The surface covered by the binder took in a helix, a neighbouring strand and nearby loops of the target, a bacterial GIY-YIG domain-containing protein. The binder was a nanobody, with three variable loops (CDR1, CDR2 and CDR3) carried on a framework. All structures and binding effects described here were computed, and none was measured.

Target sequence: MSDWFCYLLRCADDTLYCGITNDLEKRLVAHNAGEGAKYTRGRTPVMLLYRENCVDKSAALKREIQIKRLPRAQKWLLCGISPQAVG

Starting nanobody: QVQLVESGGGSVQAGGSLRLSCAASGVTSRLLYMGWFRQAPGKQREFVAAIITKDDSPYYADSVKGRFTITRDNAKNTMYLQMDSLKPEDTAVYYCNALAARSPTRADMYWGQGTQVTVSS

In silico complex, binder last:
Amino acid sequence: MSDWFCYLLRCADDTLYCGITNDLEKRLVAHNAGEGAKYTRGRTPVMLLYRENCVDKSAALKREIQIKRLPRAQKWLLCGISPQAVG
Amino acid sequence: QVQLVESGGGSVQAGGSLRLSCAASGVTSRLLYMGWFRQAPGKQREFVAAIITKDDSPYYADSVKGRFTITRDNAKNTMYLQMDSLKPEDTAVYYCNALAARSPTRADMYWGQGTQVTVSS
């Protein structure tokens, strides 16, 4: 198993953020400290809902693109949450 | 069912110290990290500190660096926040939180009920 993950965060405003990383715990702490990404600054605390181990960085990048293109409802389903339950 | 219980809050004069504790019970899966947020009246909840459980690496918000120290007792699933050189702006309800892996693809975040810290000038 590689160290690369593609992941989804639930932000404080109930939007979803997709990213990749080779150190998931450190990346999540960075997001919550306001040092993660421009999008997640001002939307903390963020909650890790979904993580997917990828075979390498290239696979993680490709998966990130695929997930970002998904409709909002499908992103929530990846997180194991019914789109209707979110509203 | 993971439960987080904070303790150690209270009132102190500026320049004083407090030590917060957070005990995790009902832990049936691996904790990924434990941390502290705080919320002052009329403000949004903000990050204070976190500790990553695999290597106990600590992380701090800029506003508390050099004054606060986070540690963990692995044997007891208990986290501590030593708060030194306290300032009135540190006054807030402090919340313990933890991230637990539920499965290879899912994680859950848990919150405590909070403990009040009041710093008088």

Residues are numbered sequentially along each chain, without an antibody numbering scheme. At the start, CDR1, CDR2 and part of the framework faced the target helix from Leu24 to Ala33, while CDR3 ran along the target strand from Met47 to Arg51. Each trial made substitutions in the reference, the best design up to that point, and was compared with it.

## Trial 1: Ile52Glu

Ile52Glu replaced a CDR2 side chain that packed against the target's Glu25, Lys26 and Val29. The variant was a much poorer predicted binder, and no reliable bound arrangement emerged. The likely cost was that of putting a negative charge against a nonpolar valine and beside another glutamate.

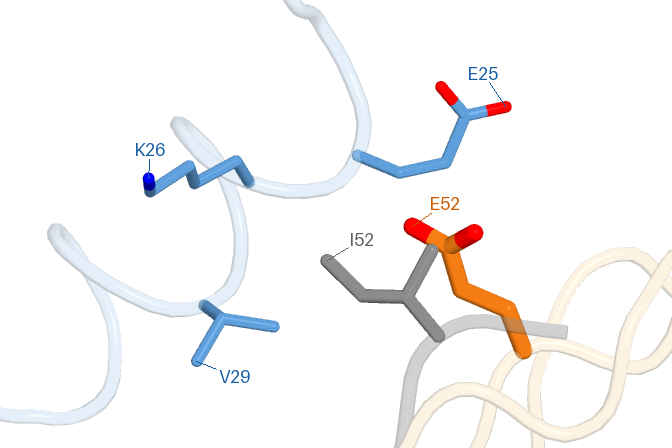
Ile52Glu near target Glu25, Lys26 and Val29, with the old side chain gray, the new one orange and target residues blue. The close-ups each come from a single predicted structure, whose polar contacts are dashed; a bond that most other predictions lack is treated as absent in the text.

## Trial 2: Tyr33Phe and Ile52Thr

Tyr33Phe removed the hydroxyl from a CDR1 ring that lay on target Leu28 and Val29 and hydrogen-bonded to Asn32. Ile52Thr put a smaller, polar residue at the helix contact just tested. The pair was predicted to destabilize the complex greatly, leaving its geometry uncertain. Loss of the hydrogen bond, reduced nonpolar packing or both could have been responsible.

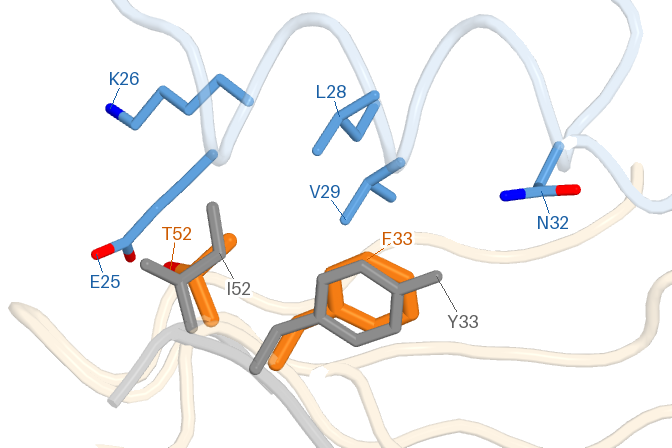
Tyr33Phe and Ile52Thr with target Glu25, Lys26, Leu28, Val29 and Asn32.

## Trial 3: Ile52Asp

Ile52Asp exchanged the same isoleucine, resting on target Glu25, Lys26 and Val29, for a short acid. This too gave a far poorer predicted binder that could not be placed with confidence. With neither acid tolerated, the site probably needed a nonpolar group more than a charge partner for target Lys26.

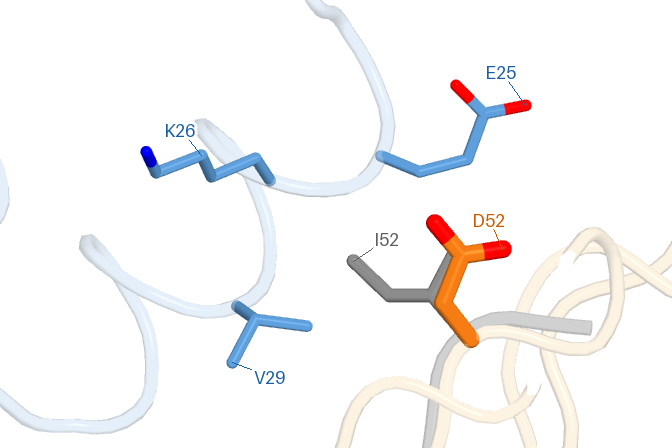
Ile52Asp, overlaid on the reference's pose, with target Glu25, Lys26 and Val29.

## Trial 4: Pro104Tyr

Pro104Tyr altered a CDR3 residue whose backbone hydrogen-bonded to target Arg51. It was predicted to destabilize the complex. The tyrosine kept that bond and reached target Asn53, but the binder's Thr105 and Ala107 lost their packing on target Tyr50 and Leu48, respectively. Accommodating the ring may have disturbed the loop's fit along the strand.

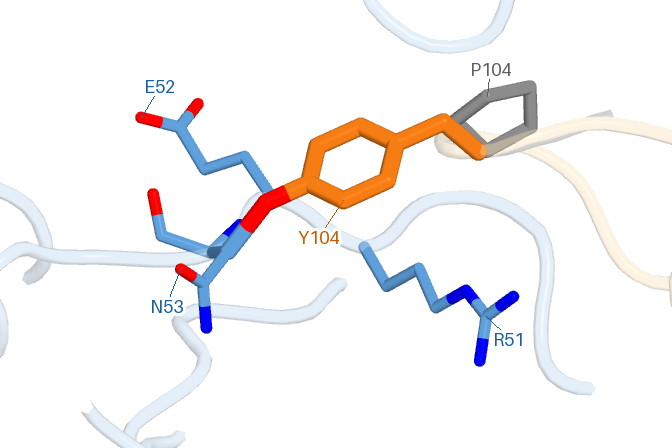
Pro104Tyr with target Arg51, Glu52 and Asn53.

## Trial 5: Ser103Pro

The preceding CDR3 residue also bonded to target Arg51 through its backbone, and it was changed by Ser103Pro. The result was a poorer predicted binder. Pro103 made no lasting contact, and the binder's Pro104 lost its own bond to Arg51. Proline restricts backbone angles, so consecutive prolines may have forced an unsuitable shape on the loop.

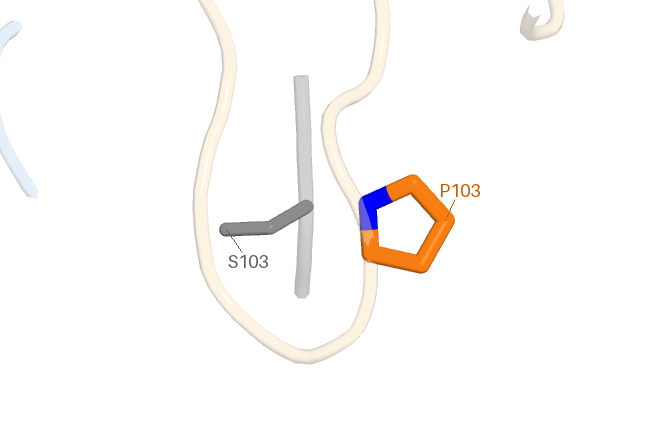
Ser103Pro, with no target residue near enough to be drawn.

## Trial 6: Lys54Tyr and Thr105Asp

Lys54Tyr removed a CDR2 charge that formed salt bridges with target Asp23 and Glu25. Thr105Asp changed a CDR3 residue that packed on target Tyr50 and made a backbone-to-backbone hydrogen bond with Arg51. Together they were predicted to destabilize the complex. Tyr54 packed against and hydrogen-bonded to target Asp23, whereas Asp105 only grazed target Arg51 and Asn53. Contacts shifted elsewhere too, with the binder's Tyr33 losing its bond to target Asn32. Giving up either the charge pairing or the hold on the strand could have accounted for the decline.

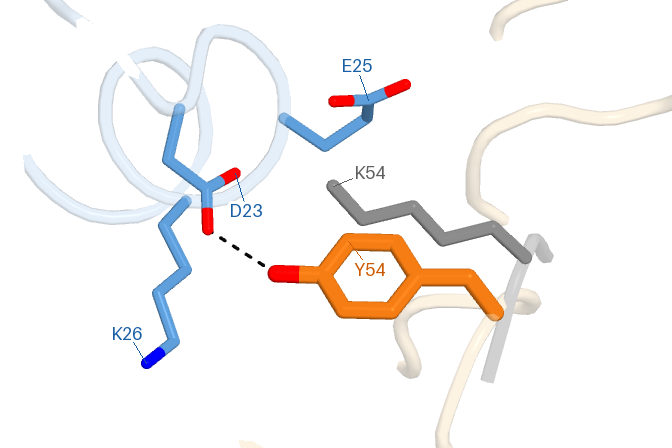
Lys54Tyr with target Asp23, Glu25 and Lys26.

## Trial 7: Tyr59Gln and Ala107Lys

Tyr59Gln took a CDR2 ring away from target Lys26 and Val29, while Ala107Lys lengthened a CDR3 side chain that sat on target Leu48. A much poorer predicted binder resulted, with no dependable docking geometry. Each substitution put a flexible, polar side chain at a largely nonpolar contact, and either might have been the problem.

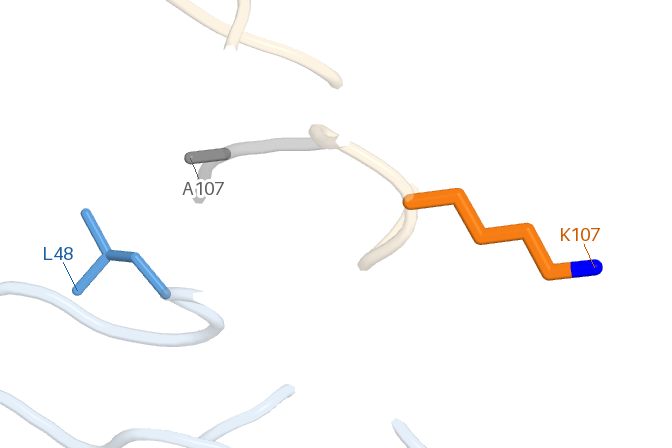
Ala107Lys, overlaid on the reference's pose, with target Leu48.

## Trial 8: Met109Ala

Met109Ala shortened a CDR3 side chain that packed on target Met47. This was predicted to stabilize the complex, and the variant became the reference. Alanine still touched Met47. The binder's Arg45 now met target Pro45, while its Tyr33 lost contact with target Val29. A methyl group apparently sufficed here, and removing the long, flexible methionine may have eased the fit.

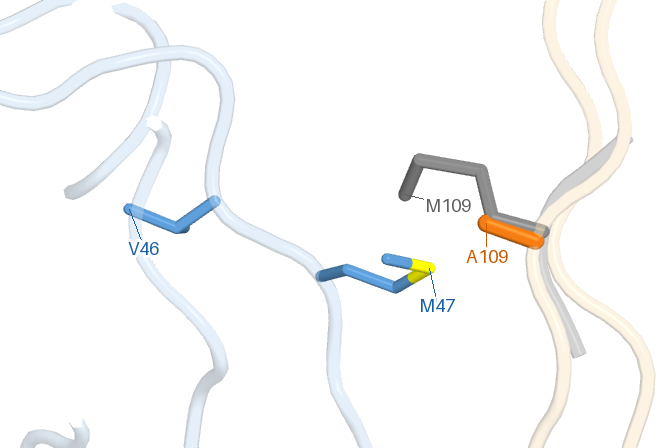
Met109Ala with target Val46 and Met47.

## Trial 9: Tyr59Phe and Ala101Pro

Tyr59Phe removed the hydroxyl from the ring lying on target Val29, and Ala101Pro changed a CDR3 residue that only brushed target Arg51. The combination was predicted to destabilize the complex severely. Phe59 packed on target Lys26 and Val29, and Pro101 remained at the fringe of Arg51, so the contacts did not explain the loss. A backbone constraint from proline was one possibility, though the hydroxyl could also have mattered.

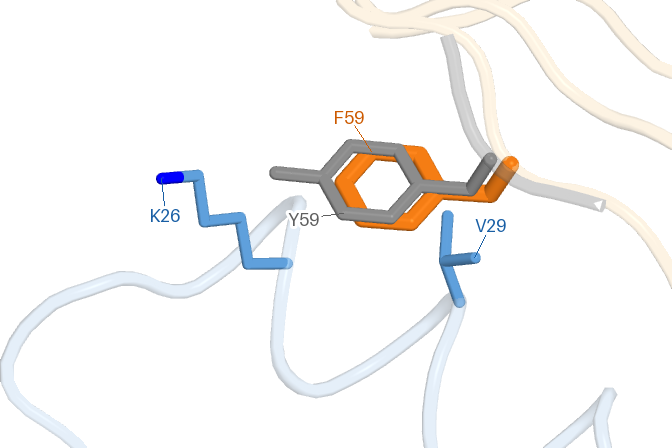
Tyr59Phe with target Lys26 and Val29.

## Trial 10: Arg30Tyr and Leu99Arg

Arg30Tyr replaced a CDR1 residue that formed a salt bridge with target Glu25 but also lay near the like charge of Arg51. Leu99Arg replaced a CDR3 residue packed on target Leu48. The variant was a far poorer predicted binder, and its position on the target was unresolved. Plausible causes were the missing salt bridge and a bulky charge pressed against the strand.

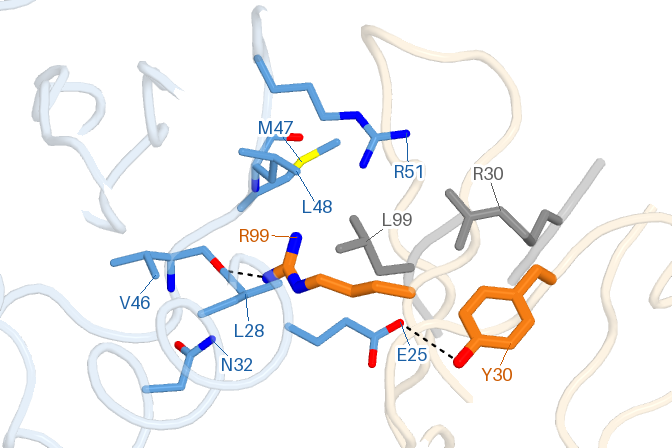
Leu99Arg and Arg30Tyr with target residues including Glu25, Leu48 and Arg51.

## Trial 11: Ala101Leu

Ala101Leu enlarged the side chain that had scarcely reached target Arg51. It produced a better predicted binder and was carried forward alongside Met109Ala. Leucine packed against Arg51, probably exploiting the hydrocarbon stretch that an arginine carries below its charged tip. The binder's Ser103 lost its backbone bond to Arg51, which suggested that this bond was dispensable and did not alone explain the Ser103Pro result.

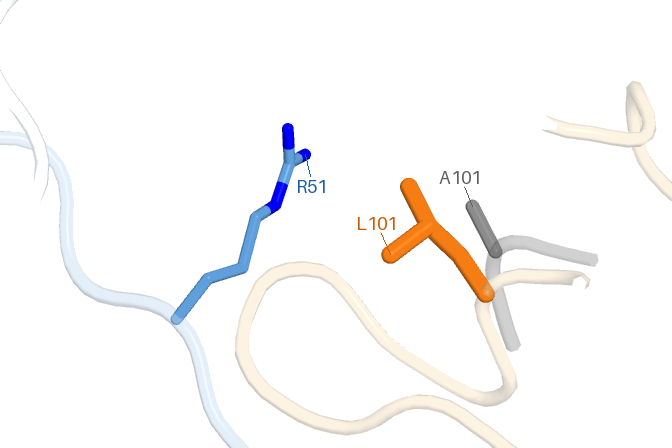
Ala101Leu with target Arg51.

## Trial 12: Pro104Glu

Pro104Glu returned to the proline whose backbone bonded to target Arg51. Predicted binding was essentially unchanged, and the reference was kept. Glutamate preserved the bond and added a salt bridge with Arg51. Such pairs often yield little when exposed to water, which already solvates both charges well, and that may have applied here.

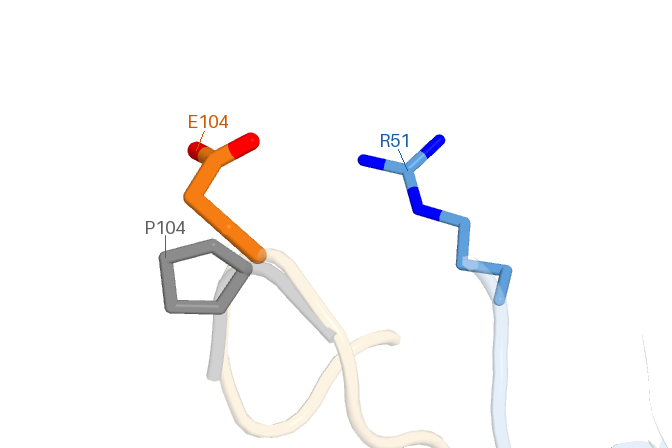
Pro104Glu with target Arg51.

## Trial 13: Leu32Gln and Ile52Leu

Leu32Gln changed a CDR1 residue that by now lay only lightly against target Glu25 and Leu48. Ile52Leu moved the branch point of a side chain packed on target Glu25 and Lys26. The double variant was a poorer predicted binder. Gln32 packed against and hydrogen-bonded to Glu25, but Leu52 no longer reached Lys26, and the binder's Lys54 lost its salt bridge with Glu25. The new bond may have displaced a better interaction, or leucine may have fitted the helix less well.

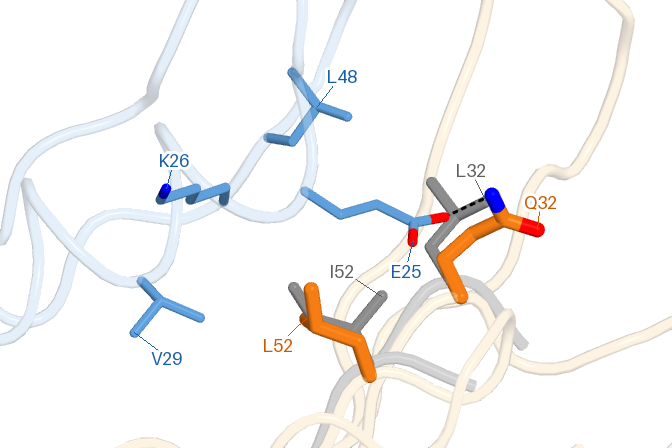
Ile52Leu and Leu32Gln with target Glu25, Lys26, Val29 and Leu48.

## Trial 14: Leu99Tyr and Thr105Ile

Leu99Tyr put a ring in place of the leucine on target Leu48. Thr105Ile changed the residue that lay on target Tyr50 and paired with the backbone of Arg51. These substitutions were predicted to destabilize the complex. Ile105 retained threonine's contacts. Tyr99 left Leu48 to pack on target Val46 and Met47, hydrogen-bonding to Asn32 and the Val46 backbone. The binder's Tyr33 and Ile52 regained target Val29, while its Phe47 lost Val29 and its Arg45 lost target Pro45. The ring may have unsettled the fit, although its effect was not isolated.

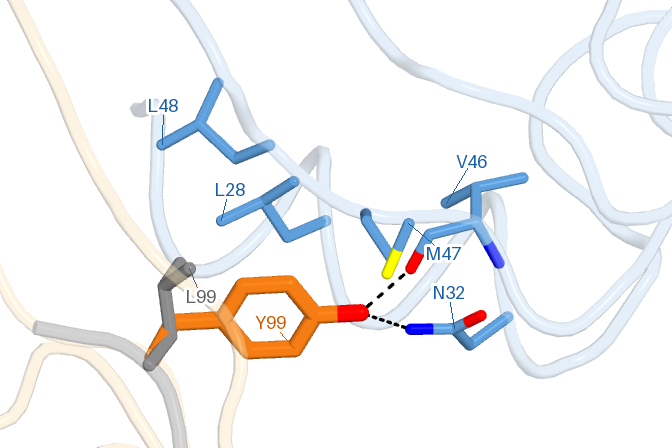
Leu99Tyr with target Leu28, Asn32, Val46, Met47 and Leu48.

## Trial 15: Thr105Gly

Thr105Gly removed the side chain that rested on target Tyr50, at the position whose backbone paired with Arg51. On its own, it made a much poorer predicted binder with no trustworthy bound structure. Glycine can still form backbone bonds, but it offers little packing and much more flexibility. The β-branched threonine had probably helped hold the loop extended against the strand.

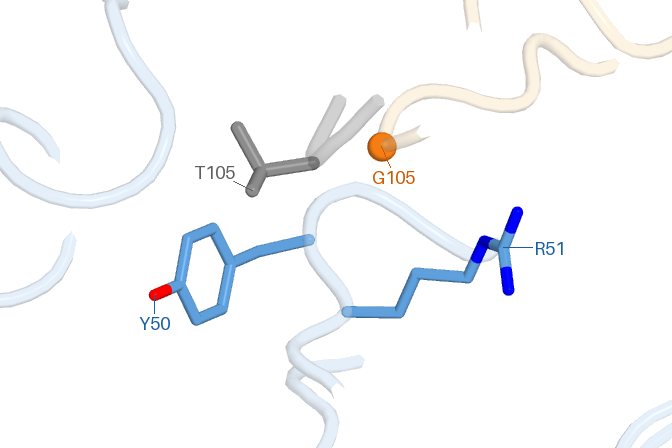
Thr105Gly with target Tyr50 and Arg51.

## Trial 16: Leu101Arg and Arg102Tyr

Leu101Arg placed a positive charge where leucine packed on target Arg51, and Arg102Tyr changed a neighbour in marginal contact with target Cys79. The complex was predicted to be strongly destabilized, and no convincing arrangement was found. Repulsion between binder Arg101 and target Arg51 was a likely contributor, but the tyrosine could not be ruled out.

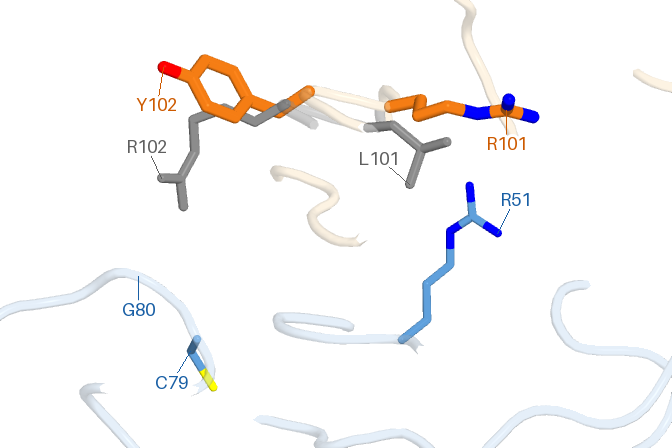
Leu101Arg and Arg102Tyr with target Arg51, Cys79 and Gly80.

## Trial 17: Leu101Trp

Leu101Trp exchanged that same leucine on target Arg51 for the largest aromatic side chain. The variant was a far poorer predicted binder. Tryptophan reached target Leu24 and Leu48 as well as Arg51, but the nanobody shifted and its framework Phe47 came off target Val29. The site seemed to reward moderate bulk, with the indole too large to fit without moving the binder.

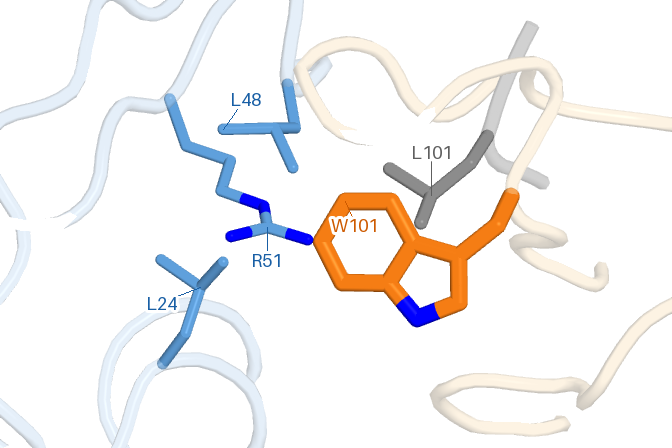
Leu101Trp with target Leu24, Leu48 and Arg51.

## Trial 18: Leu99Gln and Pro104Arg

Leu99Gln made the side chain on target Leu48 polar, and Pro104Arg replaced the proline bonded through its backbone to target Arg51. The pair was predicted to stabilize the complex, and both substitutions entered the reference. Gln99 kept the packing on Leu48 and added a hydrogen bond to its backbone, while Arg104 made only glancing contact with Arg51. The binder's Tyr33, Lys54 and Ala107 gained packing on target Val29, Glu25 and Leu49, respectively. A slim, neutral amide plausibly suited the strand's exposed backbone, but freeing the loop from proline may also have contributed.

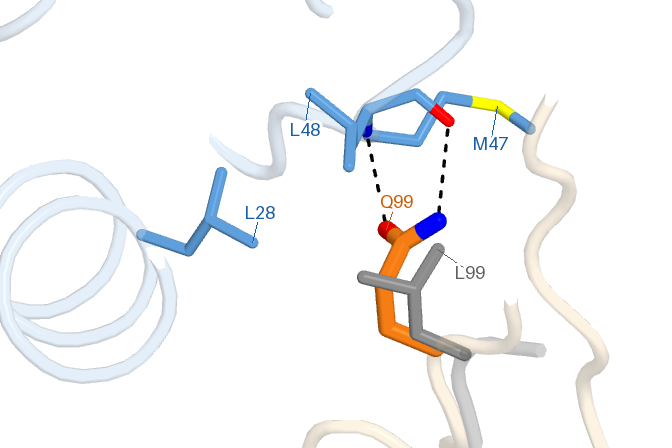
Leu99Gln with target Leu28, Met47 and Leu48.

## Trial 19: Thr53Ser and Ala107Gly

Thr53Ser trimmed a CDR2 residue with no persistent target contact. Ala107Gly removed a methyl group lying on target Leu48 and Leu49, at a position whose backbone paired with that of Leu49. The variant was neither a better nor a poorer predicted binder, so the reference stood. Ser53 stayed out of contact, and Gly107 kept the backbone bond but lost the packing. The binder's Arg106 also left target Gly80. The backbone pairing at position 107 therefore appeared to matter more than the methyl group.

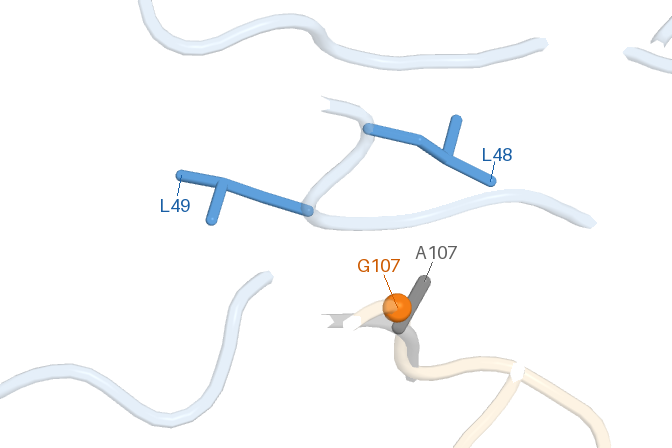
Ala107Gly with target Leu48 and Leu49.

## What the predictions favored

The best design came from trial 18 and carried Leu99Gln, Ala101Leu, Pro104Arg and Met109Ala. It was a much better predicted binder than the starting nanobody, and its interface was modelled with confidence.

Final nanobody: QVQLVESGGGSVQAGGSLRLSCAASGVTSRLLYMGWFRQAPGKQREFVAAIITKDDSPYYADSVKGRFTITRDNAKNTMYLQMDSLKPEDTAVYYCNAQALRSRTRADAYWGQGTQVTVSS

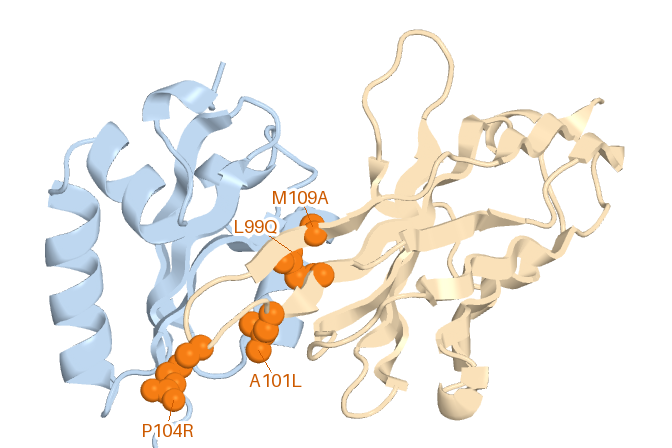
The final complex, with the target pale blue, the binder pale orange and side chains that differ from the start as orange spheres.

On the target helix, the predictions favored nonpolar packing around Val29, with positive charge facing Asp23 and Glu25. The binder's Ile52 was never improved upon, and acids there were especially damaging. Its Tyr33 and Tyr59 supplied rings, and its Arg30 and Lys54 supplied charges, although these were only tested in paired substitutions. The framework's Phe37, Phe47 and Trp111 covered the region around target Asn32 and Pro45 but were never varied.

Along the target strand, the predictions favored a CDR3 that paired with the backbone and used modestly sized side chains. That meant threonine at binder position 105 against target Tyr50, leucine at 101 against Arg51, alanine at 109 against Met47 and a small residue at 107 beside Leu49. Glutamine at 99, bonded to target Leu48, was favored in combination with arginine at 104.

The clearest things to avoid in the binder were an acid at 52, tryptophan at 101, proline at 103, tyrosine at 104 and glycine at 105. Added contacts did not reliably improve predicted binding, particularly when a large ring made them at the expense of the fit elsewhere.